Target, a bacterial DUF559 domain-containing protein: MPSNNHYNKHLKHPAKRLRNEMTKAEASLWKYILSKRQVYGQQFRRQRPIDNYIVDFVCLPLKLIIEVDGITHTYEEVTENDKIRQLKLESLGFKVIRFTDEEVSTSISSVYRNIAYEVEVLMAKIQNE

Starting nanobody, with both chains numbered sequentially: QVQLVESGGGLVQAGGSLRLSCAASGFTFDDILTRWYRQAPGKEREWVAAIDSVDGSTYYADSVKGRFTISRDNAKNTVYLQMNSLKPEDTAVYYCNVLEFGRGIIVGDYWGQGTQVTVSA

Folding the sequences together gives this model.
């Protein structure tokens, strides 16, 4: 049975942030990579409401959202809801990039380099406007 | 066992130059990200520049682009921050930070003691 976004908010919220706690992968990414303006001096915020969604991390000036998806990301039902979420956020002008918990936990150096690249690209776009 | 020692701070007049050094040793792995931060009186600590050991990529905050250059001397295990065209607003304590990656994960997050830079008008 399909679920709508009013109900799916609660499904996403408990699975990802049981009582507003970050996963170990999310905490590591925040502490070592995103906090304290550690990527090009850009300020990231965590657990930020955007529209009807709570996003893991966002840099508002660049309109960049970073999501860390758990194992459930690969299930078709969760994948379809993720597409709806992503299209809505993109319609508001945000770029959404995604990493799995495993990528963050086992390859955070690559995750950092991907984030640094995306930030550099977005900063260059703003400078050319 | 990891040691970071900053040096090169001091007093300089506006328009002058200083070179900061971060001598680093004791790492287990050679995949490191060295970053400079600064903290002015009454302000939050802010990121200034970074250099990635793997590909040599350098990164700068907008406020220092074109004036500061970060570089690494592998033979001396030392990262430098060449600061040119200094302004009074560059006055701060400058900190060296190193993030060490081992087999793709973080194995260390190290901070130096800081070195004072004062730029007089």
């Amino acid at each position: 049975m399909p679920s709508n976004n009013h109900y799916n908010k609660h499904l996403k919220h408990p699975a990802k942030r049981l009582r507003n706690e970050m996963t170990k992968a999310e905490a590591s990414l925040w502490k070592y990579i995103l906090s304290k303006r550690q990527v090009y001096g850009q300020q990231f915020r965590r657990q930020r409401p955007i529209d009807n969604y709570i996003v893991d991390f966002v840099c508002l000036p660049l309109k960049l959202i970073i999501e860390v998806d758990g194992i459930t990301h690969t299930y078709e039902e969760v994948t379809e809801n993720d597409k709806i979420r992503q299209l809505k956020l993109e319609s508001l002008g945000f770029k959404v990039i995604r990493f799995t918990d495993e990528e963050v936990s086992t390859s955070i150096s690559s995750v950092y380099r991907n984030i640094a690249y995306e930030v550099e690209v977005l900063m260059a776009k703003i400078q050319n406007e | 066992q990891v040691q970071l020692v900053e040096s090169g701070g001091g007093l300089v007049q506006a328009g002058g130059s200083l070179r900061l050094s971060c001598a680093a040793s004791g790492f287990t792995f050679d995949d490191i990200l060295t970053r400079w931060y600064r903290q002015a009186p009454g302000k939050e600590r802010e990121w200034v520049a970074a250099i990635d050991s793997v590909d040599g990529s350098t990164y700068y905050a907008d406020s220092v682009k074109g004036r500061f250059t970060i570089s690494r001397d592998n033979a001396k295990n030392t990262v430098y921050l060449q600061m040119n065209s200094l302004k009074p607003e560059d006055t701060a304590v400058y900190y060296c930070n190193v993030l060490e990656f081992g087999r793709g994960i973080i194995v260390g997050d190290y901070w130096g003691q800081g070195t004072q830079v004062t730029v007089s008008a």

All structures and binding outcomes here are computed predictions, not measurements.

## Design 1

Q: Y59N+R103G changes the binder's Tyr59 (CDR2), which rests on target Tyr40, and Arg103 (CDR3), which grazes target Thr106. Is binding predicted to be tighter or looser than for the template, the best design so far (here, the starting nanobody)?

A: Tighter, and this becomes the template. Asn59 still meets Tyr40 and Gly103 still grazes Thr106. The contacts do not explain the gain, and neither substitution can be credited alone.

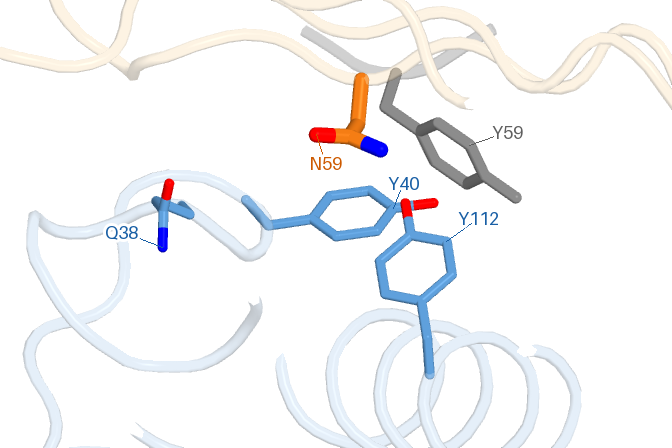
Y59N near target Gln38, Tyr40 and Tyr112, with the old side chain gray, the new one orange and target residues blue. Here and below, any dashes link polar atoms that lie close in one sampled model; the text goes by what most predictions agree on, which may be fewer bonds.

## Design 2

Q: In CDR3, Ile106 lies against target Tyr32 and Ile108, and Asp109 against that same tyrosine. Does I106Y+D109E leave the target bound more firmly?

A: No, far less firmly in the prediction, so the template stays. No reliable pose emerges to show which of the enlarged side chains is responsible.

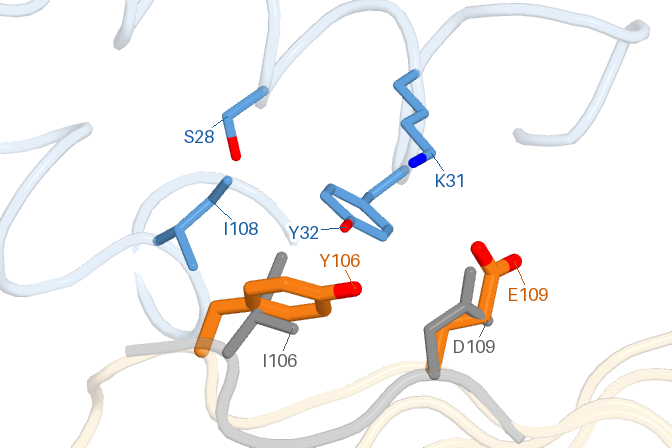
I106Y+D109E laid onto the template's pose, near target Ser28, Lys31, Tyr32 and Ile108.

## Design 3

Q: I106Y alone replaces the isoleucine touching target Tyr32 and Ile108. True or false: predicted binding changes very little.

A: False; it deteriorates sharply, and the template stays. The tyrosine is enough to cause the drop in this background, though the pose is too uncertain to reveal why.

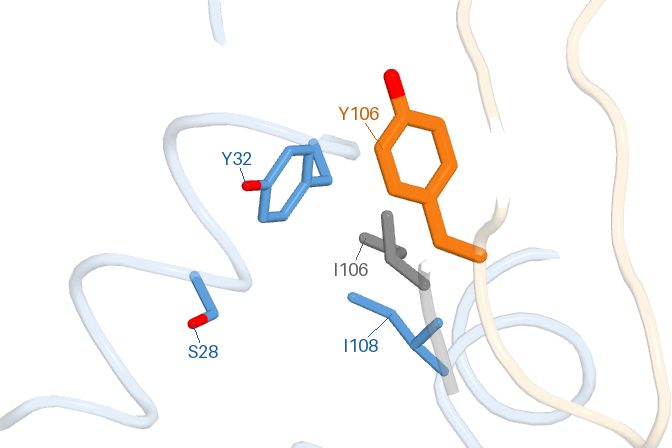
I106Y near target Ser28, Tyr32 and Ile108.

## Design 4

Q: Asp55 in CDR2 has no consistent contact with the target. Is there any binding benefit from D55N?

A: Yes, a large predicted benefit, and the substitution is kept. Asn55 only brushes target Arg113, which hardly explains the gain. With the binder's Asp31 and Asp52 already paired with that arginine, removing another negative charge may ease repulsion within the binder.

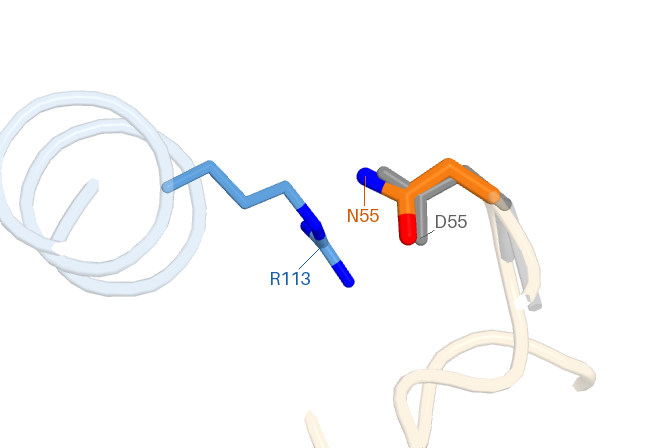
D55N near target Arg113.

## Design 5

Q: Asp31 in CDR1 forms a salt bridge with target Arg113, and Ile105 in CDR3 touches target Thr106. If the template acquires D31F+I105L, which way does binding move?

A: Steeply downward, the prediction says, so neither is kept. There is no dependable pose. Phenylalanine cannot form the salt bridge, which makes D31F the likelier cause, although it is not tested alone.

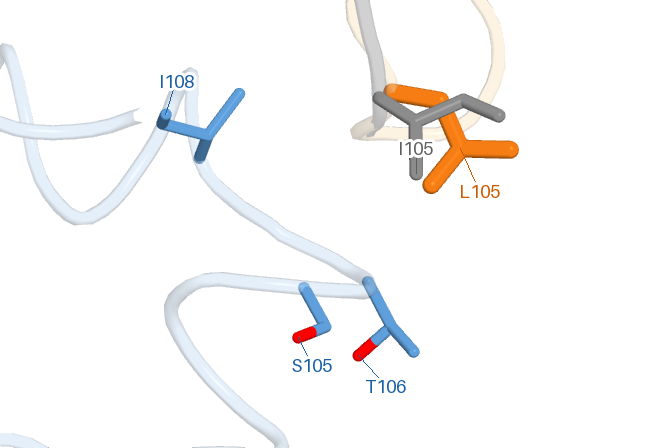
I105L near target Ser105, Thr106 and Ile108.

## Design 6

Q: I105L+I106Y changes neighboring CDR3 isoleucines, the first touching target Thr106 and the second target Tyr32 and Ile108. Claim: the variant and the template bind about equally. True or false?

A: False; the variant is predicted to bind better and becomes the template. Leu105 keeps Thr106, while Tyr106 keeps Tyr32 but leaves Ile108. The binder's Phe101 gains target Ile33, its Ala50 gains target Tyr40, and its Arg35 now hydrogen-bonds to the backbone of target Gln38. Its Leu99 and Asp109 lose target Tyr32.

Unlike in Design 3, Tyr106 now has Leu105 and Asn55 with it. Either may help the loop settle differently, so a substitution's effect can depend on its background.

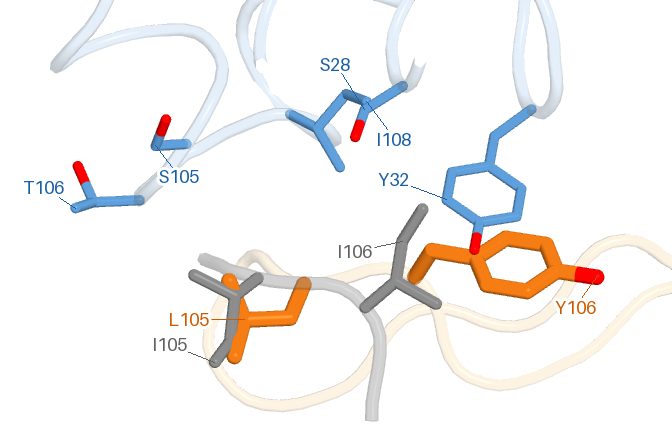
I105L+I106Y near target Ser28, Tyr32, Ser105, Thr106 and Ile108.

## Design 7

Q: Leu33 in CDR1 sits against target Tyr112. Does the L33I variant bind more tightly or more loosely than the template?

A: More tightly, as modelled, and it is carried forward. The binder's Ile33 meets the same tyrosine, so the contacts give no clear explanation. Branching closer to the backbone may fit the ring better.

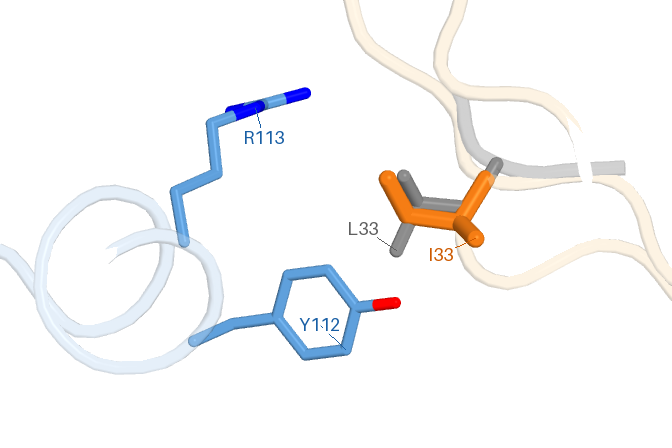
L33I near target Tyr112 and Arg113.

## Design 8

Q: Leu105 in CDR3 rests on target Thr106. Does L105F leave the target held more firmly?

A: No, it is predicted to be held about as firmly, and the template keeps leucine. Phe105 touches the same threonine, suggesting room for a larger hydrophobic group but little to gain from one.

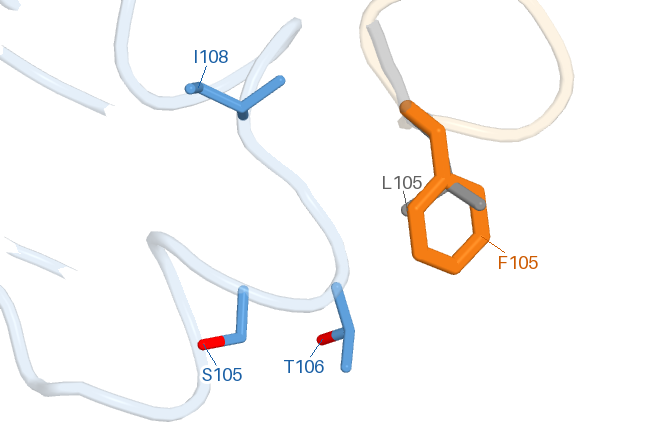
L105F near target Ser105, Thr106 and Ile108.

## Design 9

Q: Asp52 in CDR2 makes a salt bridge with target Arg113. True or false: D52L changes binding very little.

A: False; predicted binding falls greatly, and Asp52 stays. No trustworthy pose is found. Leucine offers the arginine neither charge nor hydrogen bonds, so the lost pairing is the probable cause.

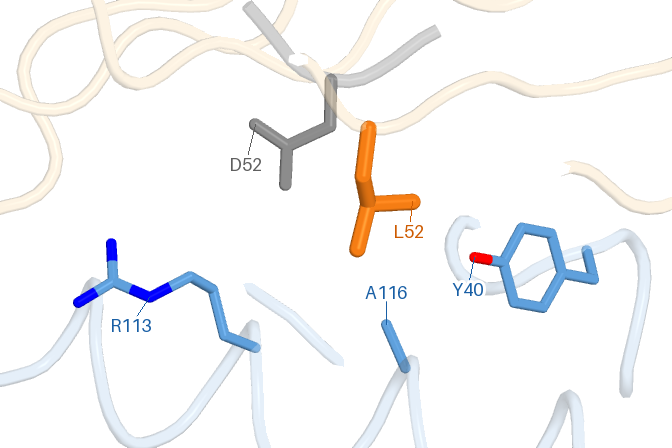
D52L near target Tyr40, Arg113 and Ala116.

## Design 10

Q: Gly104 in CDR3 hydrogen-bonds, backbone to backbone, with target Ile108 and Ser109. Does G104N bring any benefit?

A: No predicted benefit and no harm, so the template is unchanged. Asn104 preserves the backbone bonds, touches target Ser107 and adds a hydrogen bond to Ser109, while the binder's Asn59 gains one to target Glu120. These additions may only offset the cost of giving up glycine's flexibility.

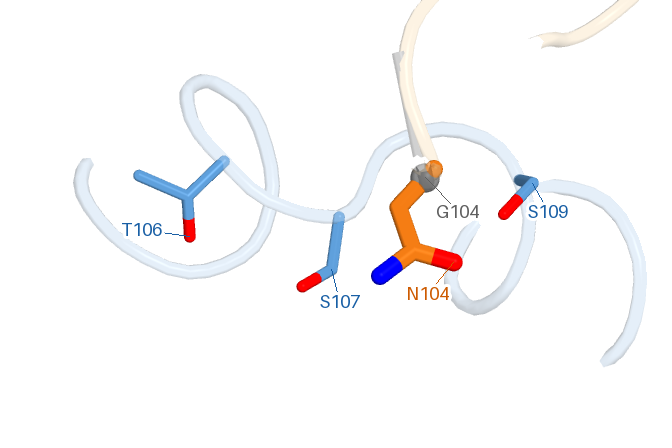
G104N near target Thr106, Ser107 and Ser109.

## Design 11

Q: Suppose the template acquires G104L, at the glycine bonded to the backbone of target Ile108 and Ser109. In which direction does binding move?

A: Far downward in the prediction, and glycine stays. The backbone bonds vanish, and Leu104 merely skims target Ser105 through Ile108. The loop shifts, with Leu105 bonding to the backbone of target Ser105 and Val107 reaching target Tyr32. The binder's Ala50, Lys65 and Phe101 lose target Tyr40, Gln127 and Ile33, respectively. Leucine, unlike asparagine, has no side-chain hydrogen bond to offer, which may explain why this polar spot does not accommodate it.

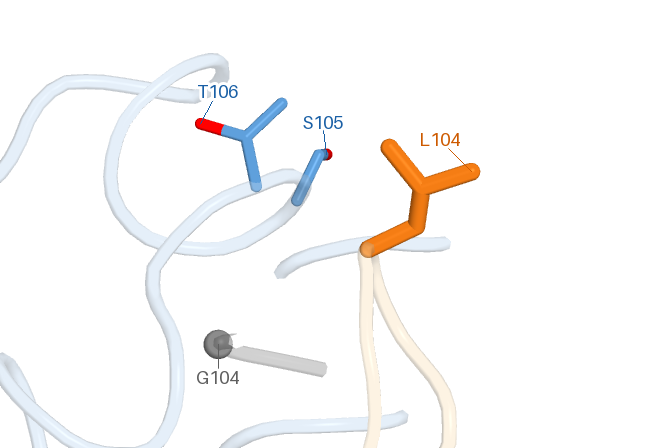
G104L near target Ser105 and Thr106, with the template laid onto the new pose.

## Design 12

Q: F101L+G104D changes CDR3's Phe101, nestled against target Ile33, Ile108, Ser109 and Tyr112, and Gly104, with its backbone bonds to Ile108 and Ser109. Claim: binding stays about equal. True or false?

A: False; the variant is predicted to bind much worse and is dropped. Leu101 retains only Ser109 and Tyr112, and Asp104 loses the backbone bonds, just grazing target Ser105 and Thr106. The binder's Leu105 slides from target Thr106 to Ser105, and its Val107 reaches target Tyr32 and Ile108 as its Tyr106 loses Tyr32. Either substitution could be displacing the loop.

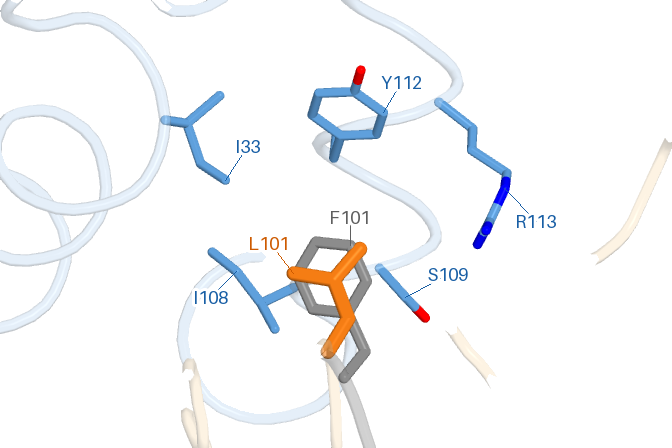
F101L near target Ile33, Ile108, Ser109, Tyr112 and Arg113.

## Design 13

Q: F101I+Y106I replaces the CDR3 rings at Phe101, which meets target Ile33, Ile108, Ser109 and Tyr112, and Tyr106, which meets target Tyr32. Is binding tighter or looser?

A: Much looser, by prediction, so the template stands. No convincing pose results. Isoleucine served at binder position 106 in earlier templates, which casts suspicion on F101I, but the background has since changed.

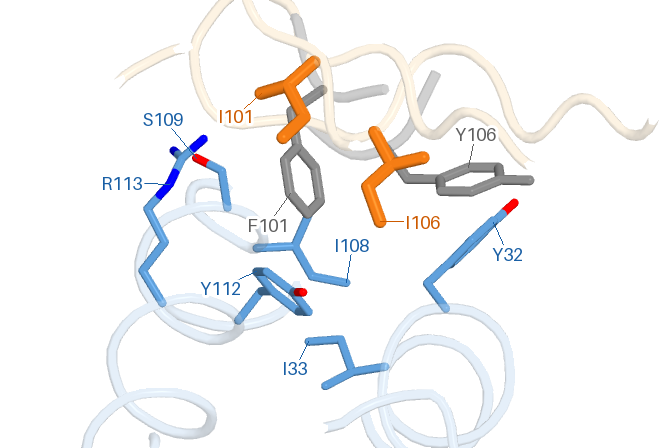
F101I+Y106I near target Tyr32, Ile33, Ile108, Ser109, Tyr112 and Arg113.

## Design 14

Q: Asp52 in CDR2 pairs with target Arg113, and Leu99 in CDR3 now lies against target Tyr112. Does D52T+L99F give a firmer hold?

A: No, the computed hold is far weaker, and neither is adopted. The pose is unreliable. Threonine removes the charge just as leucine did in Design 9, which could be enough, leaving the effect of Phe99 unknown.

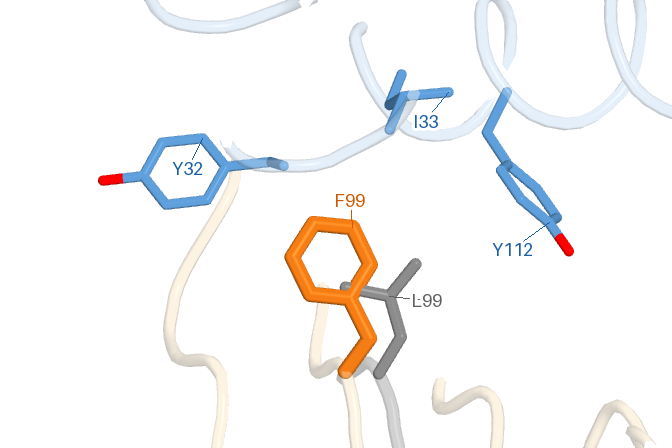
L99F near target Tyr32, Ile33 and Tyr112.

## Design 15

Q: Ile32 in CDR1 lightly touches target Arg113, and Phe101 in CDR3 contacts target Ile33, Ile108, Ser109 and Tyr112. True or false: I32Y+F101Y makes little difference.

A: False; modelled binding worsens greatly, and the template stays. The binder's Tyr32 still only brushes Arg113, while its Tyr101 loses target Ile33 and Tyr112. The added hydroxyl at 101 may suit this largely hydrophobic site poorly, though I32Y could contribute.

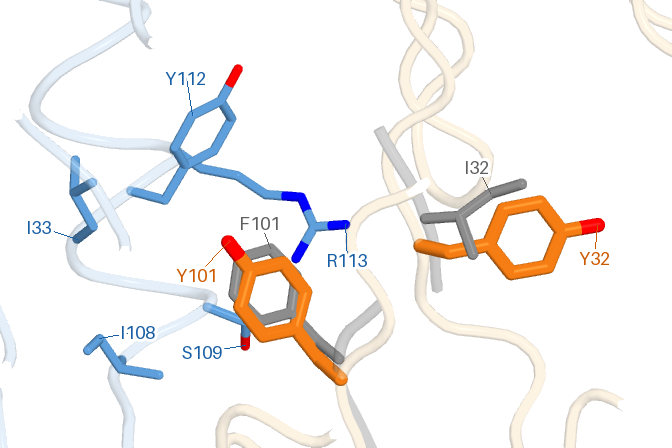
I32Y+F101Y near target Ile33, Ile108, Ser109, Tyr112 and Arg113.

## Design 16

Q: Val54 in CDR2 leans on target Arg113, and Tyr106 in CDR3 on target Tyr32. Is there any benefit from V54T+Y106I?

A: None; the pair is a large predicted liability and is not kept. Thr54 adds a hydrogen bond to Arg113, and Ile106 touches target Tyr32 and Ile108. However, the binder's Phe101 loses target Ile33 and its Lys65 loses target Gln127. Undoing part of Design 6 may unsettle CDR3, but V54T cannot be ruled out.

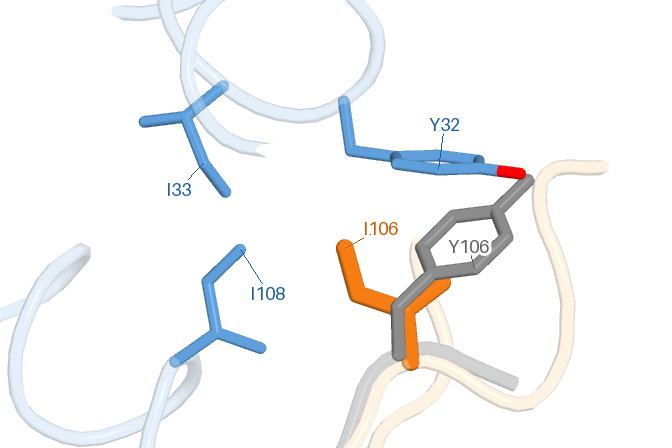
Y106I near target Tyr32, Ile33 and Ile108.

## The resulting nanobody

Design 7 is the best overall, with a confidently modelled interface and far better predicted binding than the start. It carries L33I+D55N+Y59N+R103G+I105L+I106Y.

Final sequence: QVQLVESGGGLVQAGGSLRLSCAASGFTFDDIITRWYRQAPGKEREWVAAIDSVNGSTNYADSVKGRFTISRDNAKNTVYLQMNSLKPEDTAVYYCNVLEFGGGLYVGDYWGQGTQVTVSA

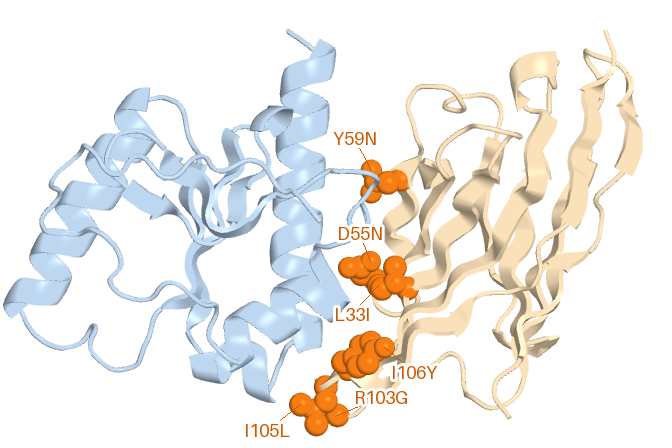
The final complex, with the target pale blue, the binder pale orange and side chains that differ from the start as orange spheres.

## What the predictions favor

Around target Arg113, the predictions favor aspartates at binder positions 31 and 52, with neutral Asn55 nearby. Target Tyr112 takes aliphatic side chains from the binder's Ile33 and Leu99. The binder's Arg35 holds target Gln38, while its Trp47, Ala50 and Asn59 cover target Tyr40.

In CDR3, they favor Phe101 against target Ile33, Ile108, Ser109 and Tyr112, and glycine or asparagine at 104 to preserve the backbone bonds. Position 105 accepts leucine or phenylalanine against target Thr106. The binder's Tyr106 suits target Tyr32, but is favored only in designs that also have Asn55 and one of those residues at 105.

Avoid removing the charge at binder position 52 or placing leucine at 104. Be wary of replacing Asp31 or Phe101, since every such design fares far worse in prediction, although each carries another substitution too.